Redesigning a minibinder against an actinomycete Aha1-like domain

The target was the Activator of Hsp90 ATPase homologue 1/2-like C-terminal domain-containing protein from Actinomycetes.

Target sequence: MTAPDLEVTQVLTASPAAVASAWSSPETIEQWWGPAGFTSTVRELRFTDGGVLDIVMRSPDGAEFSNVYDFQIVDLPSRIEYAHRGSVEWGLSPSRTVVLIASDPRDPKLTRVSWLSYYATDEDRRKHLEESHAEAGARELLGRLESVAASLDRRAVTDKRHDDVERQ

Starting minibinder: GEEEKKKLSEIIQTLYTITFFLLQAFRLGKKKEKIKNRAKKWLETLDNAEAKALAKEVPKIKNLEDVKEFKKKAEKVADELQKLIEQ

Here is the predicted structure of the unmutated complex.
């Protein structure tokens, strides 16, 4: 079973290094991880093979939702695999995601990201794809990842200019 | 511009998230009134008149079929917002 239940591929206006870096610290992952409109607080992040993301997501009305993700593979910059542990409270089975990151073949300054989701059951697939609109959600999430990665690229450029001026 | 499109996209995703929580609450038979109250408050925060107006529909939800009707209304609003993004 290698075909994903959902595949979203987008070209992001940010470097592959910046896209990969957006995962690596609590400060950056909090800016894009989670449903749209939520604010997130990382409780634990070990971004490596066998690591974890333990994160609290808060809806605008202040409700808190704890989520835990296990990183199965972190092969930067090209591949990240993780599993969401699910939620008994919300009737969600564990799911798995594979994220592929590559330079865009047409413009290597840009990044092609493929977001591949695997659901445990036909019912979970229907819930995610048809009821919660997981494709639209993934596209919106990748838009937030793009914004964070673009900010990381801009910060790197600004730091170089400052260093260059000081050396002269 | 691009900032307006991002705001509309967030509203659309919020409508989908609220609908999903309502569906699951009524399917599981758990926390229905709590989730309805959260959904209503959540909708009231949205910076879009049509999306915000859906908050008035939440108290009318009594069963899973009512949630499915709410879902249809929310999706119609989401479709209209998507058209604005695509202009």
């Amino acid at each position: 079973m290698t075909a994903p239940d959902l595949e979203v591929t987008q070209v992001l206006t940010a470097s592959p290094a910046a896209v990969a870096s957006a995962w690596s610290s609590p400060e950056t992952i909090e800016q894009w991880w989670g449903p749209a409109g939520f604010t997130s607080t990382v409780r634990e992040l070990r971004f490596t093979d066998g690591g974890v993301l333990d994160i609290v997501m808060r809806s605008p009305d202040g409700a808190e939702f704890s989520n835990v993700y296990d990183f199965q593979i972190v092969d930067l910059p090209s591949r990240i695999e993780y599993a969401h542990r699910g939620s008994v409270e919300w009737g969600l089975s564990p799911s798995r995601t594979v994220v592929l990151i590559a330079s865009d073949p047409r413009d290597p300054k840009l990044t092609r990201v493929s977001w591949l989701s695997y659901y445990a059951t036909d019912e979970d697939r229907r819930k995610h794809l048809e009821e919660s609109h997981a494709e639209a959600g993934a596209r919106e999430l990748l838009g937030r990842l793009e914004s964070v990665a673009a900010s990381l690229d801009r910060r790197a450029v600004t730091d170089k200019r400052h260093d260059d001026v000081e050396r002269q | 511009g691009e900032e307006e499109k991002k705001k509309l996209s967030e509203i659309i995703q919020t409508l989908y998230t609220i609908t999903f929580f309502l569906l699951q609450a009524f399917r599981l038979g758990k926390k229905k009134e709590k989730i309805k109250n959260r959904a209503k408050k959540w909708l009231e925060t949205l910076d879009n008149a049509e999306a915000k107006a859906l908050a008035k529909e939440v108290p009318k939800i009594k069963n899973l079929e009512d949630v499915k009707e709410f879902k249809k209304k929310a999706e119609k609003v989401a479709d209209e917002l998507q058209k604005l993004i695509e202009q």

All structures and outcomes here came from computer prediction, and none was measured at the bench.

The first mutant, p.Tyr16Ile, had much weaker predicted binding than the starting design. Tyr16, on the binder's first helix, had rested against His133 in a target loop. With isoleucine there, the binder could not be placed reliably on the target. A short, branched side chain may have been a poor substitute for a broad ring beside the histidine.

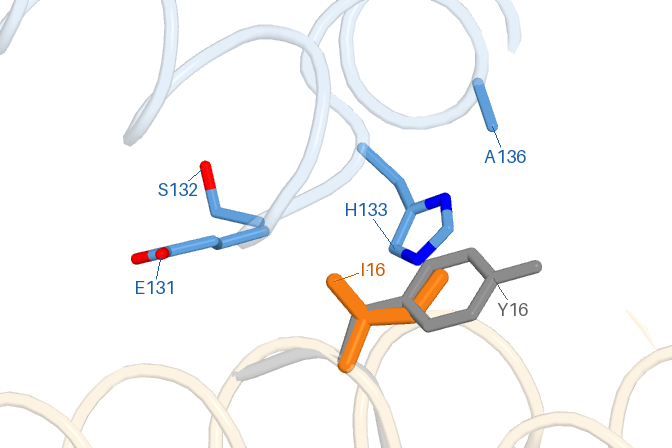
p.Tyr16Ile overlaid on the earlier design's pose, with the old side chain in gray, the new one in orange, and target Glu131, Ser132, His133 and Ala136 in blue. Throughout, dashed lines are the polar contacts of just the one model drawn; the description keeps to bonds found in a majority of the models.

With p.Tyr16Arg, predicted binding was also far weaker, and the binder's position was again uncertain. Arginine has ample reach and a flat tip, but it is flexible and charged. Length alone was apparently not enough to replace tyrosine against the target's His133.

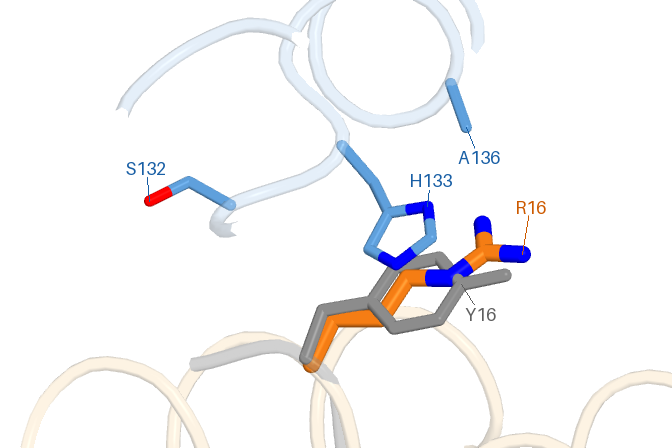
p.Tyr16Arg beside target Ser132, His133 and Ala136.

The substitution p.Arg38Lys was computed to be strongly unfavorable. Arg38, on the binder's second helix, had lain against the target's Asp61 and Ala63. Lysine kept both contacts and added a salt bridge to Asp61, so the contacts did not explain the loss. An extra charge pair was no guarantee of a better design.

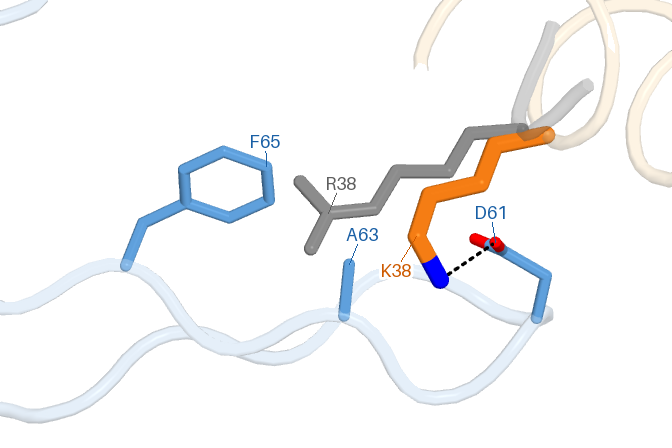
p.Arg38Lys with target Asp61, Ala63 and Phe65.

Predicted binding fell sharply with p.Arg27Phe. Arg27, on the binder's first helix, had formed a salt bridge with the target's Glu131 while sitting near the like charge of target Arg126. Phenylalanine could make neither interaction, and no dependable binding mode emerged. The salt bridge was probably worth more than the repulsion cost.

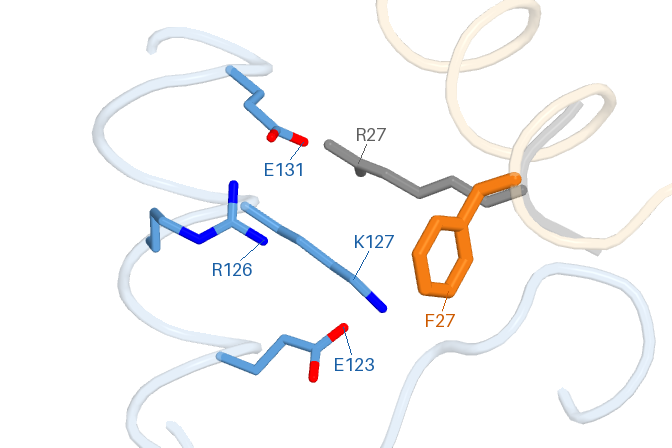
p.Arg27Phe overlaid on the earlier design's pose, near target Glu123, Arg126, Lys127 and Glu131.

For p.Lys31Arg, predicted binding was essentially unchanged. Lys31, in the loop after the binder's first helix, had paired with the target's Glu89. Arginine preserved that salt bridge and leaned more closely on the glutamate. Either positive side chain seemed to serve, and the starting design remained the parent sequence.

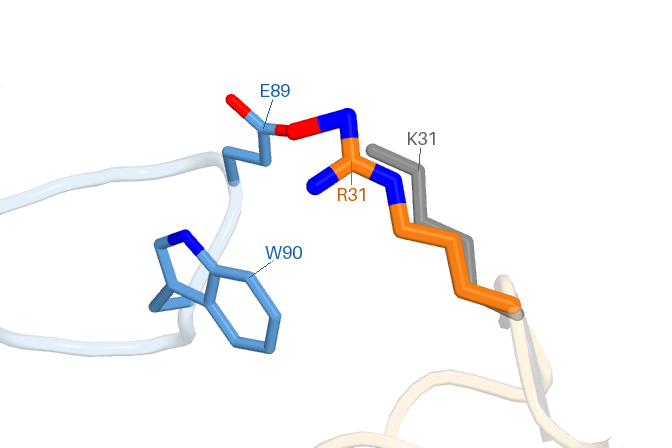
p.Lys31Arg with target Glu89 and Trp90.

The mutant p.Arg27Asn showed weaker predicted binding. Short and neutral, asparagine only grazed the target's Glu131, where arginine had made a salt bridge. The binder's Phe21 also lost contact with target Trp90. Together with the phenylalanine result, this suggested that position 27 needed both reach and positive charge.

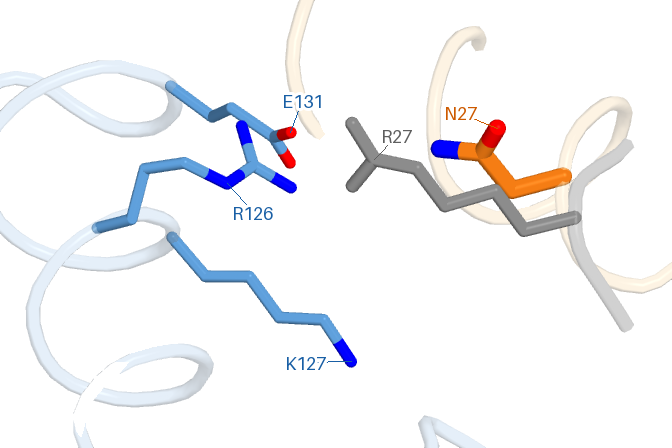
p.Arg27Asn near target Arg126, Lys127 and Glu131.

The pair p.Trp42Phe + p.Ala49Glu was computed to be unfavorable. On the binder's second helix, phenylalanine met the same target residues as Trp42 had: Phe38, Ser59 and Pro60. Position 49, on the third helix, had no lasting contact with the target in either form. The smaller ring may have covered the patch less fully, but an indirect effect of the glutamate could not be excluded.

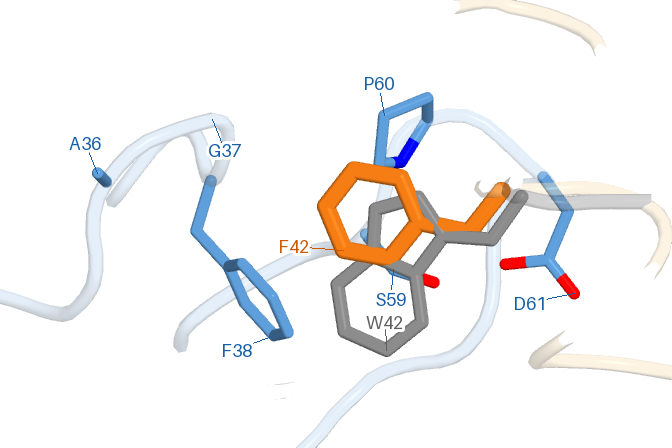
p.Trp42Phe with target Ala36, Gly37, Phe38, Ser59, Pro60 and Asp61.

Predicted binding was stronger with p.Thr14Ile + p.Arg38His. On the binder's first helix, Thr14 had only brushed the target's Ala36, whereas isoleucine settled against Gly37, whose lack of a side chain lets a nonpolar group approach the backbone. His38 retained arginine's contacts with target Asp61 and Ala63 and added a hydrogen bond to Asp61.

Nearby, the binder's Lys41 gained contact with target Asp61 and its Trp42 with target Gly37, while its Glu75 drew back somewhat from target His133. A closer fit along these target loops plausibly explained the gain, though neither substitution could be credited alone. Both were carried into the new parent sequence.

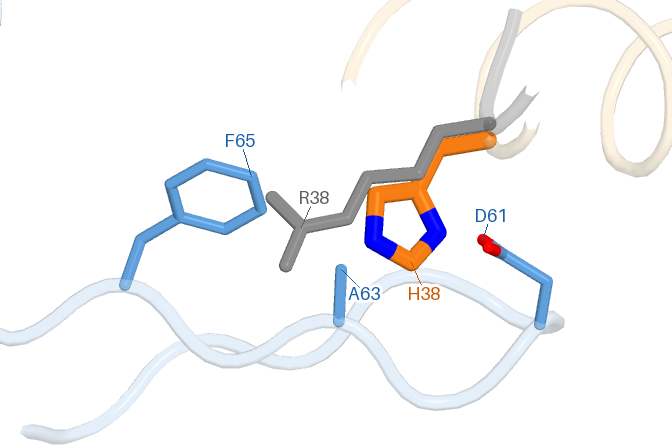
p.Arg38His with target Asp61, Ala63 and Phe65.

On that background, p.Gln13Ile was computed to be favorable. Gln13, on the binder's first helix, had sat against the target's Ala36, Ala136 and Glu140 and hydrogen-bonded to the backbone of Gly137. Isoleucine gave up the hydrogen bond but kept the other contacts, and the binder's Glu10 came to rest on target Ala36. A more compact side chain may have fitted better between the two alanines. The parent sequence now included Ile13.

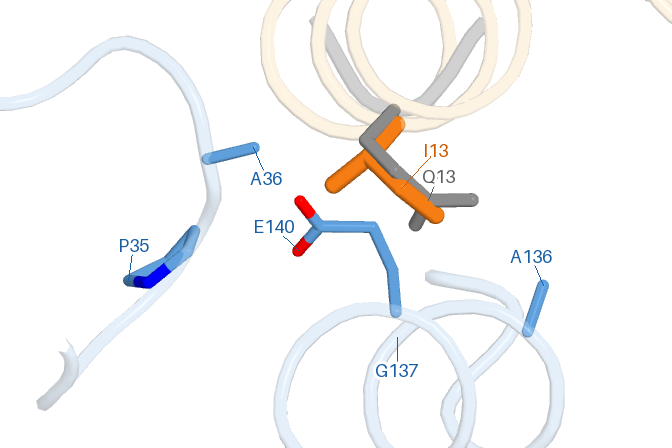
p.Gln13Ile among target Pro35, Ala36, Ala136, Gly137 and Glu140.

Combining p.Tyr16Gln + p.Lys41Leu made predicted binding much weaker. In the parent sequence, Tyr16 had touched the target's His133 and Ala136, and Lys41, on the second helix, had touched target Asp61. The mutant had no trustworthy placement. The earlier results at position 16 made loss of the tyrosine a likely cause, although leucine beside an acidic residue may have contributed.

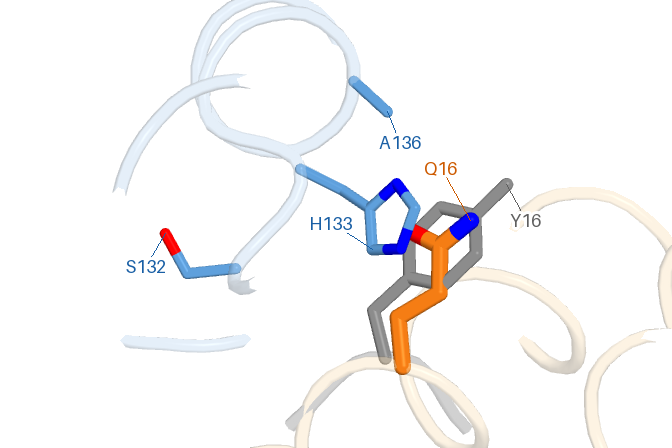
p.Tyr16Gln beside target Ser132, His133 and Ala136.

The combination p.Phe21Trp + p.His38Met left predicted binding about the same. Phe21, on the binder's first helix, had nestled among the target's Phe38, Phe65 and Trp90, but tryptophan met only Trp90. Met38 gave up the hydrogen bond to target Asp61 and the contact with Ala63, lying instead along Ser59, Asp61 and Phe65.

The binder's Lys31 also reached target Trp90, and its Lys71 hydrogen-bonded to the backbone of target Glu131. Gains and losses may have canceled, with methionine taking over the contact with Phe65. Neither substitution was kept.

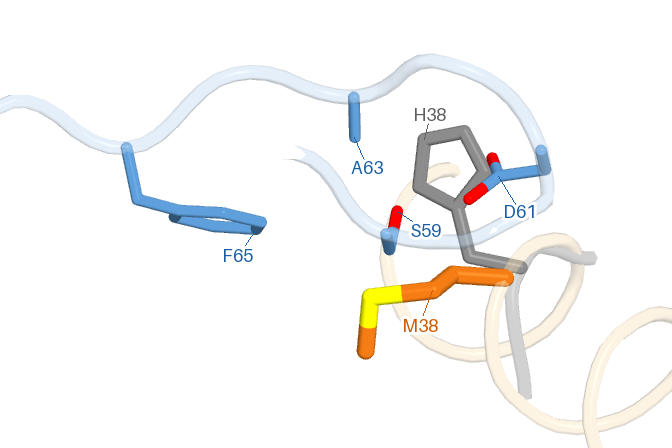
p.His38Met with target Ser59, Asp61, Ala63 and Phe65.

With p.Tyr16Val + p.Phe21Val, predicted binding was far weaker, and the binder's position could not be established. The parent's two rings had covered the target's His133 and Ala136 on one side and Phe38, Phe65 and Trp90 on the other. Valines were probably too small to span those surfaces. Since replacing Tyr16 alone had been so costly, this said little about position 21 by itself.

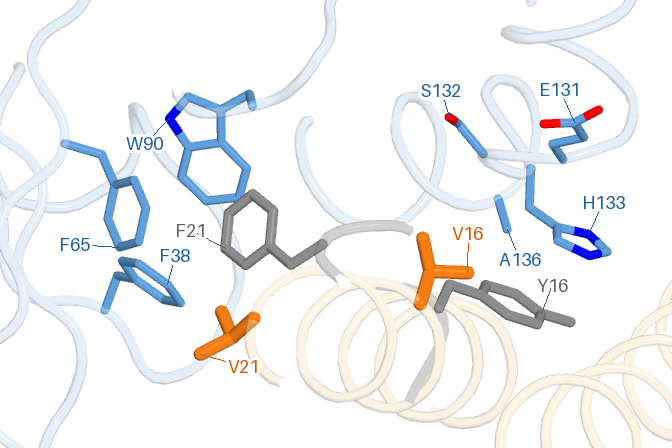
p.Tyr16Val + p.Phe21Val with target Phe38, Phe65, Trp90, Glu131, Ser132, His133 and Ala136.

The mutant p.Ile13Gln + p.Trp42Met was computed to be unfavorable. The restored glutamine touched the target's Ala36 and Glu140, but both it and the binder's Tyr16 lost contact with Ala136. Met42 kept tryptophan's contacts with target Phe38, Ser59 and Pro60 and traded Gly37 for Asp61. New contacts from binder Glu10 to target Gly37 and from binder Lys31 to target Glu89 did not compensate. Undoing the earlier gain at position 13 could have explained the decline, leaving methionine's share unclear.

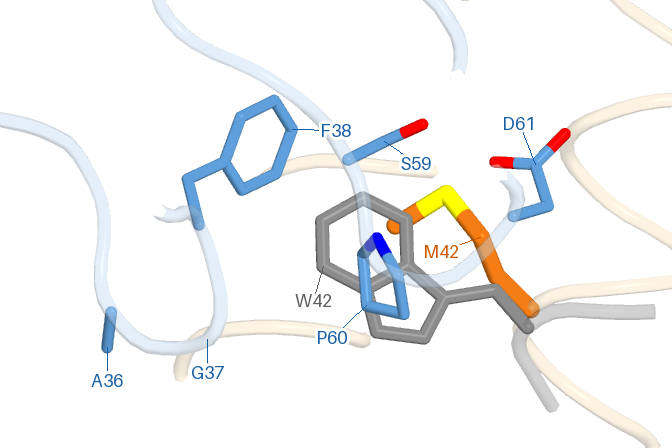
p.Trp42Met with target Ala36, Gly37, Phe38, Ser59, Pro60 and Asp61.

Little changed in predicted binding with p.Ile13Asn. Asparagine stayed against the target's Ala136 and Glu140, lost Ala36, and hydrogen-bonded to the backbone of Gly137. The binder's Ile14 replaced its Glu10 against target Ala36, and its Lys6 formed a salt bridge with target Glu146. That a polar residue could match isoleucine suggested that compactness mattered more here than greasiness. The parent sequence kept Ile13.

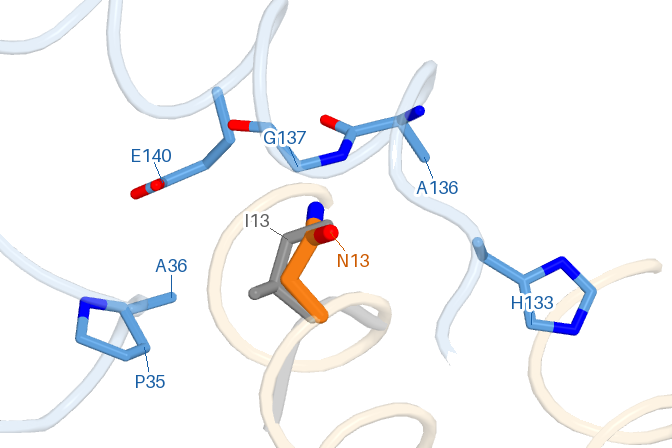
p.Ile13Asn among target Pro35, Ala36, His133, Ala136, Gly137 and Glu140.

The substitution p.Glu75Asp was computed to be roughly neutral. Glu75, on the binder's fourth helix, had hydrogen-bonded to the target's His133, which the shorter aspartate scarcely reached. Binder Tyr16 also lost contact with target Ala136, and binder Phe20 with target Glu131 and Ser132. These interactions appeared dispensable, but the substitution offered no advantage and was not retained.

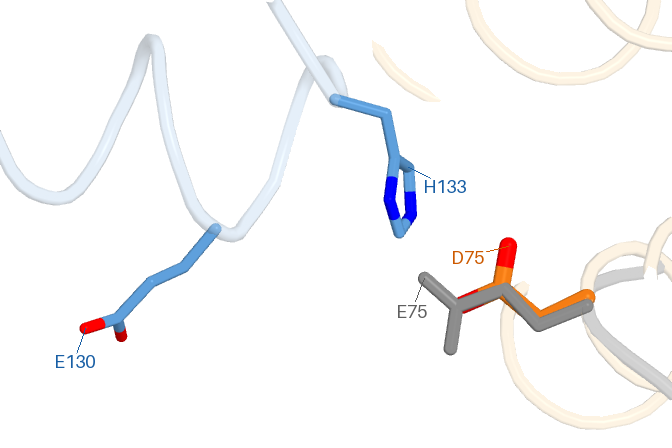
p.Glu75Asp near target Glu130 and His133.

Predicted binding was much weaker for p.Leu23Tyr + p.Gln24Ser, both on the binder's first helix. Tyrosine lay against the target's Glu131, as leucine had. Serine still touched target Trp90 but lost glutamine's hydrogen bond to its backbone.

The binder's Arg27 and Phe20 also lost their salt bridge and contact, respectively, with target Glu131. Binder Ile14 gained target Ala36, but binder Glu10 approached the like charge of target Glu140. The bulky tyrosine may have crowded its neighbors, and serine was probably too short, but their effects could not be separated.

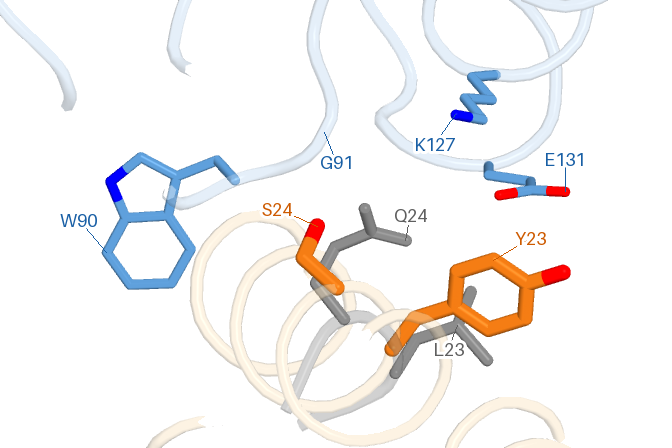
p.Leu23Tyr + p.Gln24Ser with target Trp90, Gly91, Lys127 and Glu131.

The pair p.Glu10Tyr + p.Ile13Gln was computed to be highly unfavorable. Both first-helix positions kept their partners, the target's Ala36 for position 10 and Ala36, Ala136 and Glu140 for position 13. Elsewhere, binder Lys31 moved closer to target Glu89, but binder Ile14 and Trp42 lost target Gly37, and binder Tyr16 lost target Ala136. The larger side chains may have propped the helix away from the target. The drop exceeded the earlier gain from Ile13, hinting that tyrosine added a cost.

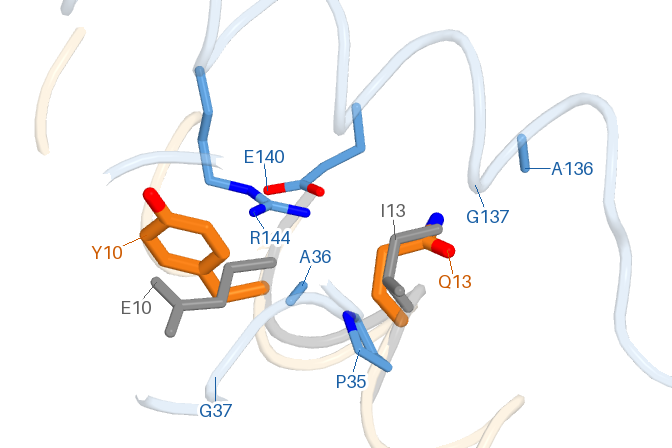
p.Glu10Tyr + p.Ile13Gln with target Pro35, Ala36, Gly37, Ala136, Gly137, Glu140 and Arg144.

With p.Arg27Tyr + p.Leu28Ala, predicted binding dropped steeply. Tyrosine touched the target's Lys127 and Glu131, replacing the salt bridge to Glu131 with a hydrogen bond. Leu28, on the same binder helix, had covered target Trp90, whereas alanine merely skimmed Glu89.

Binder Gln24 also lost its hold on target Trp90, and binder Phe20 left target Glu131, although binder Lys31 drew nearer to target Glu89. Losing the charge pair and uncovering the tryptophan could each have contributed, and the parent sequence was retained.

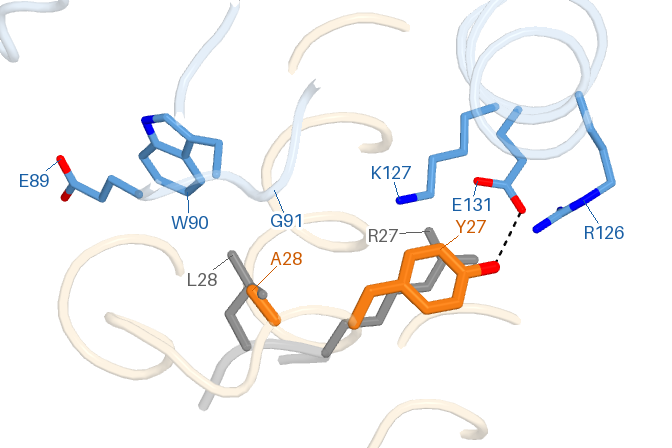
p.Arg27Tyr + p.Leu28Ala with target Glu89, Trp90, Gly91, Arg126, Lys127 and Glu131.

The best design overall carried p.Gln13Ile + p.Thr14Ile + p.Arg38His. Its predicted binding was much stronger than that of the starting design, and its interface was modelled with confidence.

Final minibinder: GEEEKKKLSEIIIILYTITFFLLQAFRLGKKKEKIKNHAKKWLETLDNAEAKALAKEVPKIKNLEDVKEFKKKAEKVADELQKLIEQ

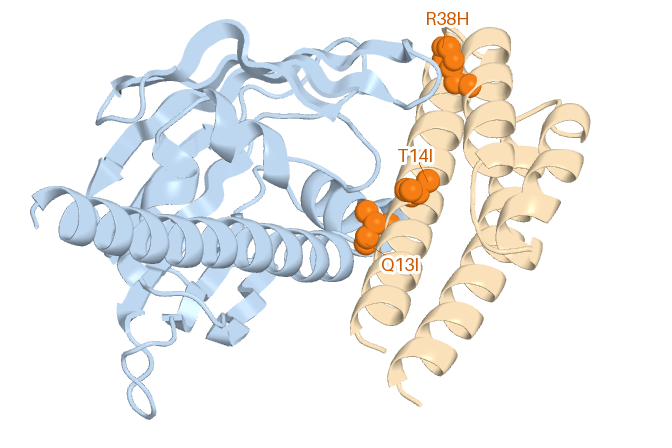
The whole final complex, with the target in pale blue, the binder in pale orange, and side chains that differ from the start as orange spheres.

For this target, the predictions favored a binder whose first helix carried most of the interface. The clearest preferences were for tyrosine at position 16, against target His133, and arginine at position 27, paired with target Glu131. Position 13 did best with a compact side chain, isoleucine or asparagine, beside target Ala136 and Glu140. Ile14 against target Gly37 and His38 against target Asp61 were favored as a pair.

The best design also covered the target's aromatic residues with large side chains: Phe21 among target Phe38, Phe65 and Trp90, Leu28 on target Trp90, and Trp42 over target Phe38 and Pro60. Binder Gln24 supplied a hydrogen bond to the backbone of target Trp90. These positions were changed only alongside others, so their individual importance was less certain. There was latitude for lysine or arginine at binder position 31 and for glutamate or aspartate at 75.

The predictions argued against replacing the binder's Tyr16, removing the positive charge at 27, or putting lysine at 38. More tentatively, they disfavored tyrosine at 10 or 23 and smaller side chains at 24, 28 or 42. A close fit that preserved neighboring contacts seemed to count for more than an added hydrogen bond or salt bridge.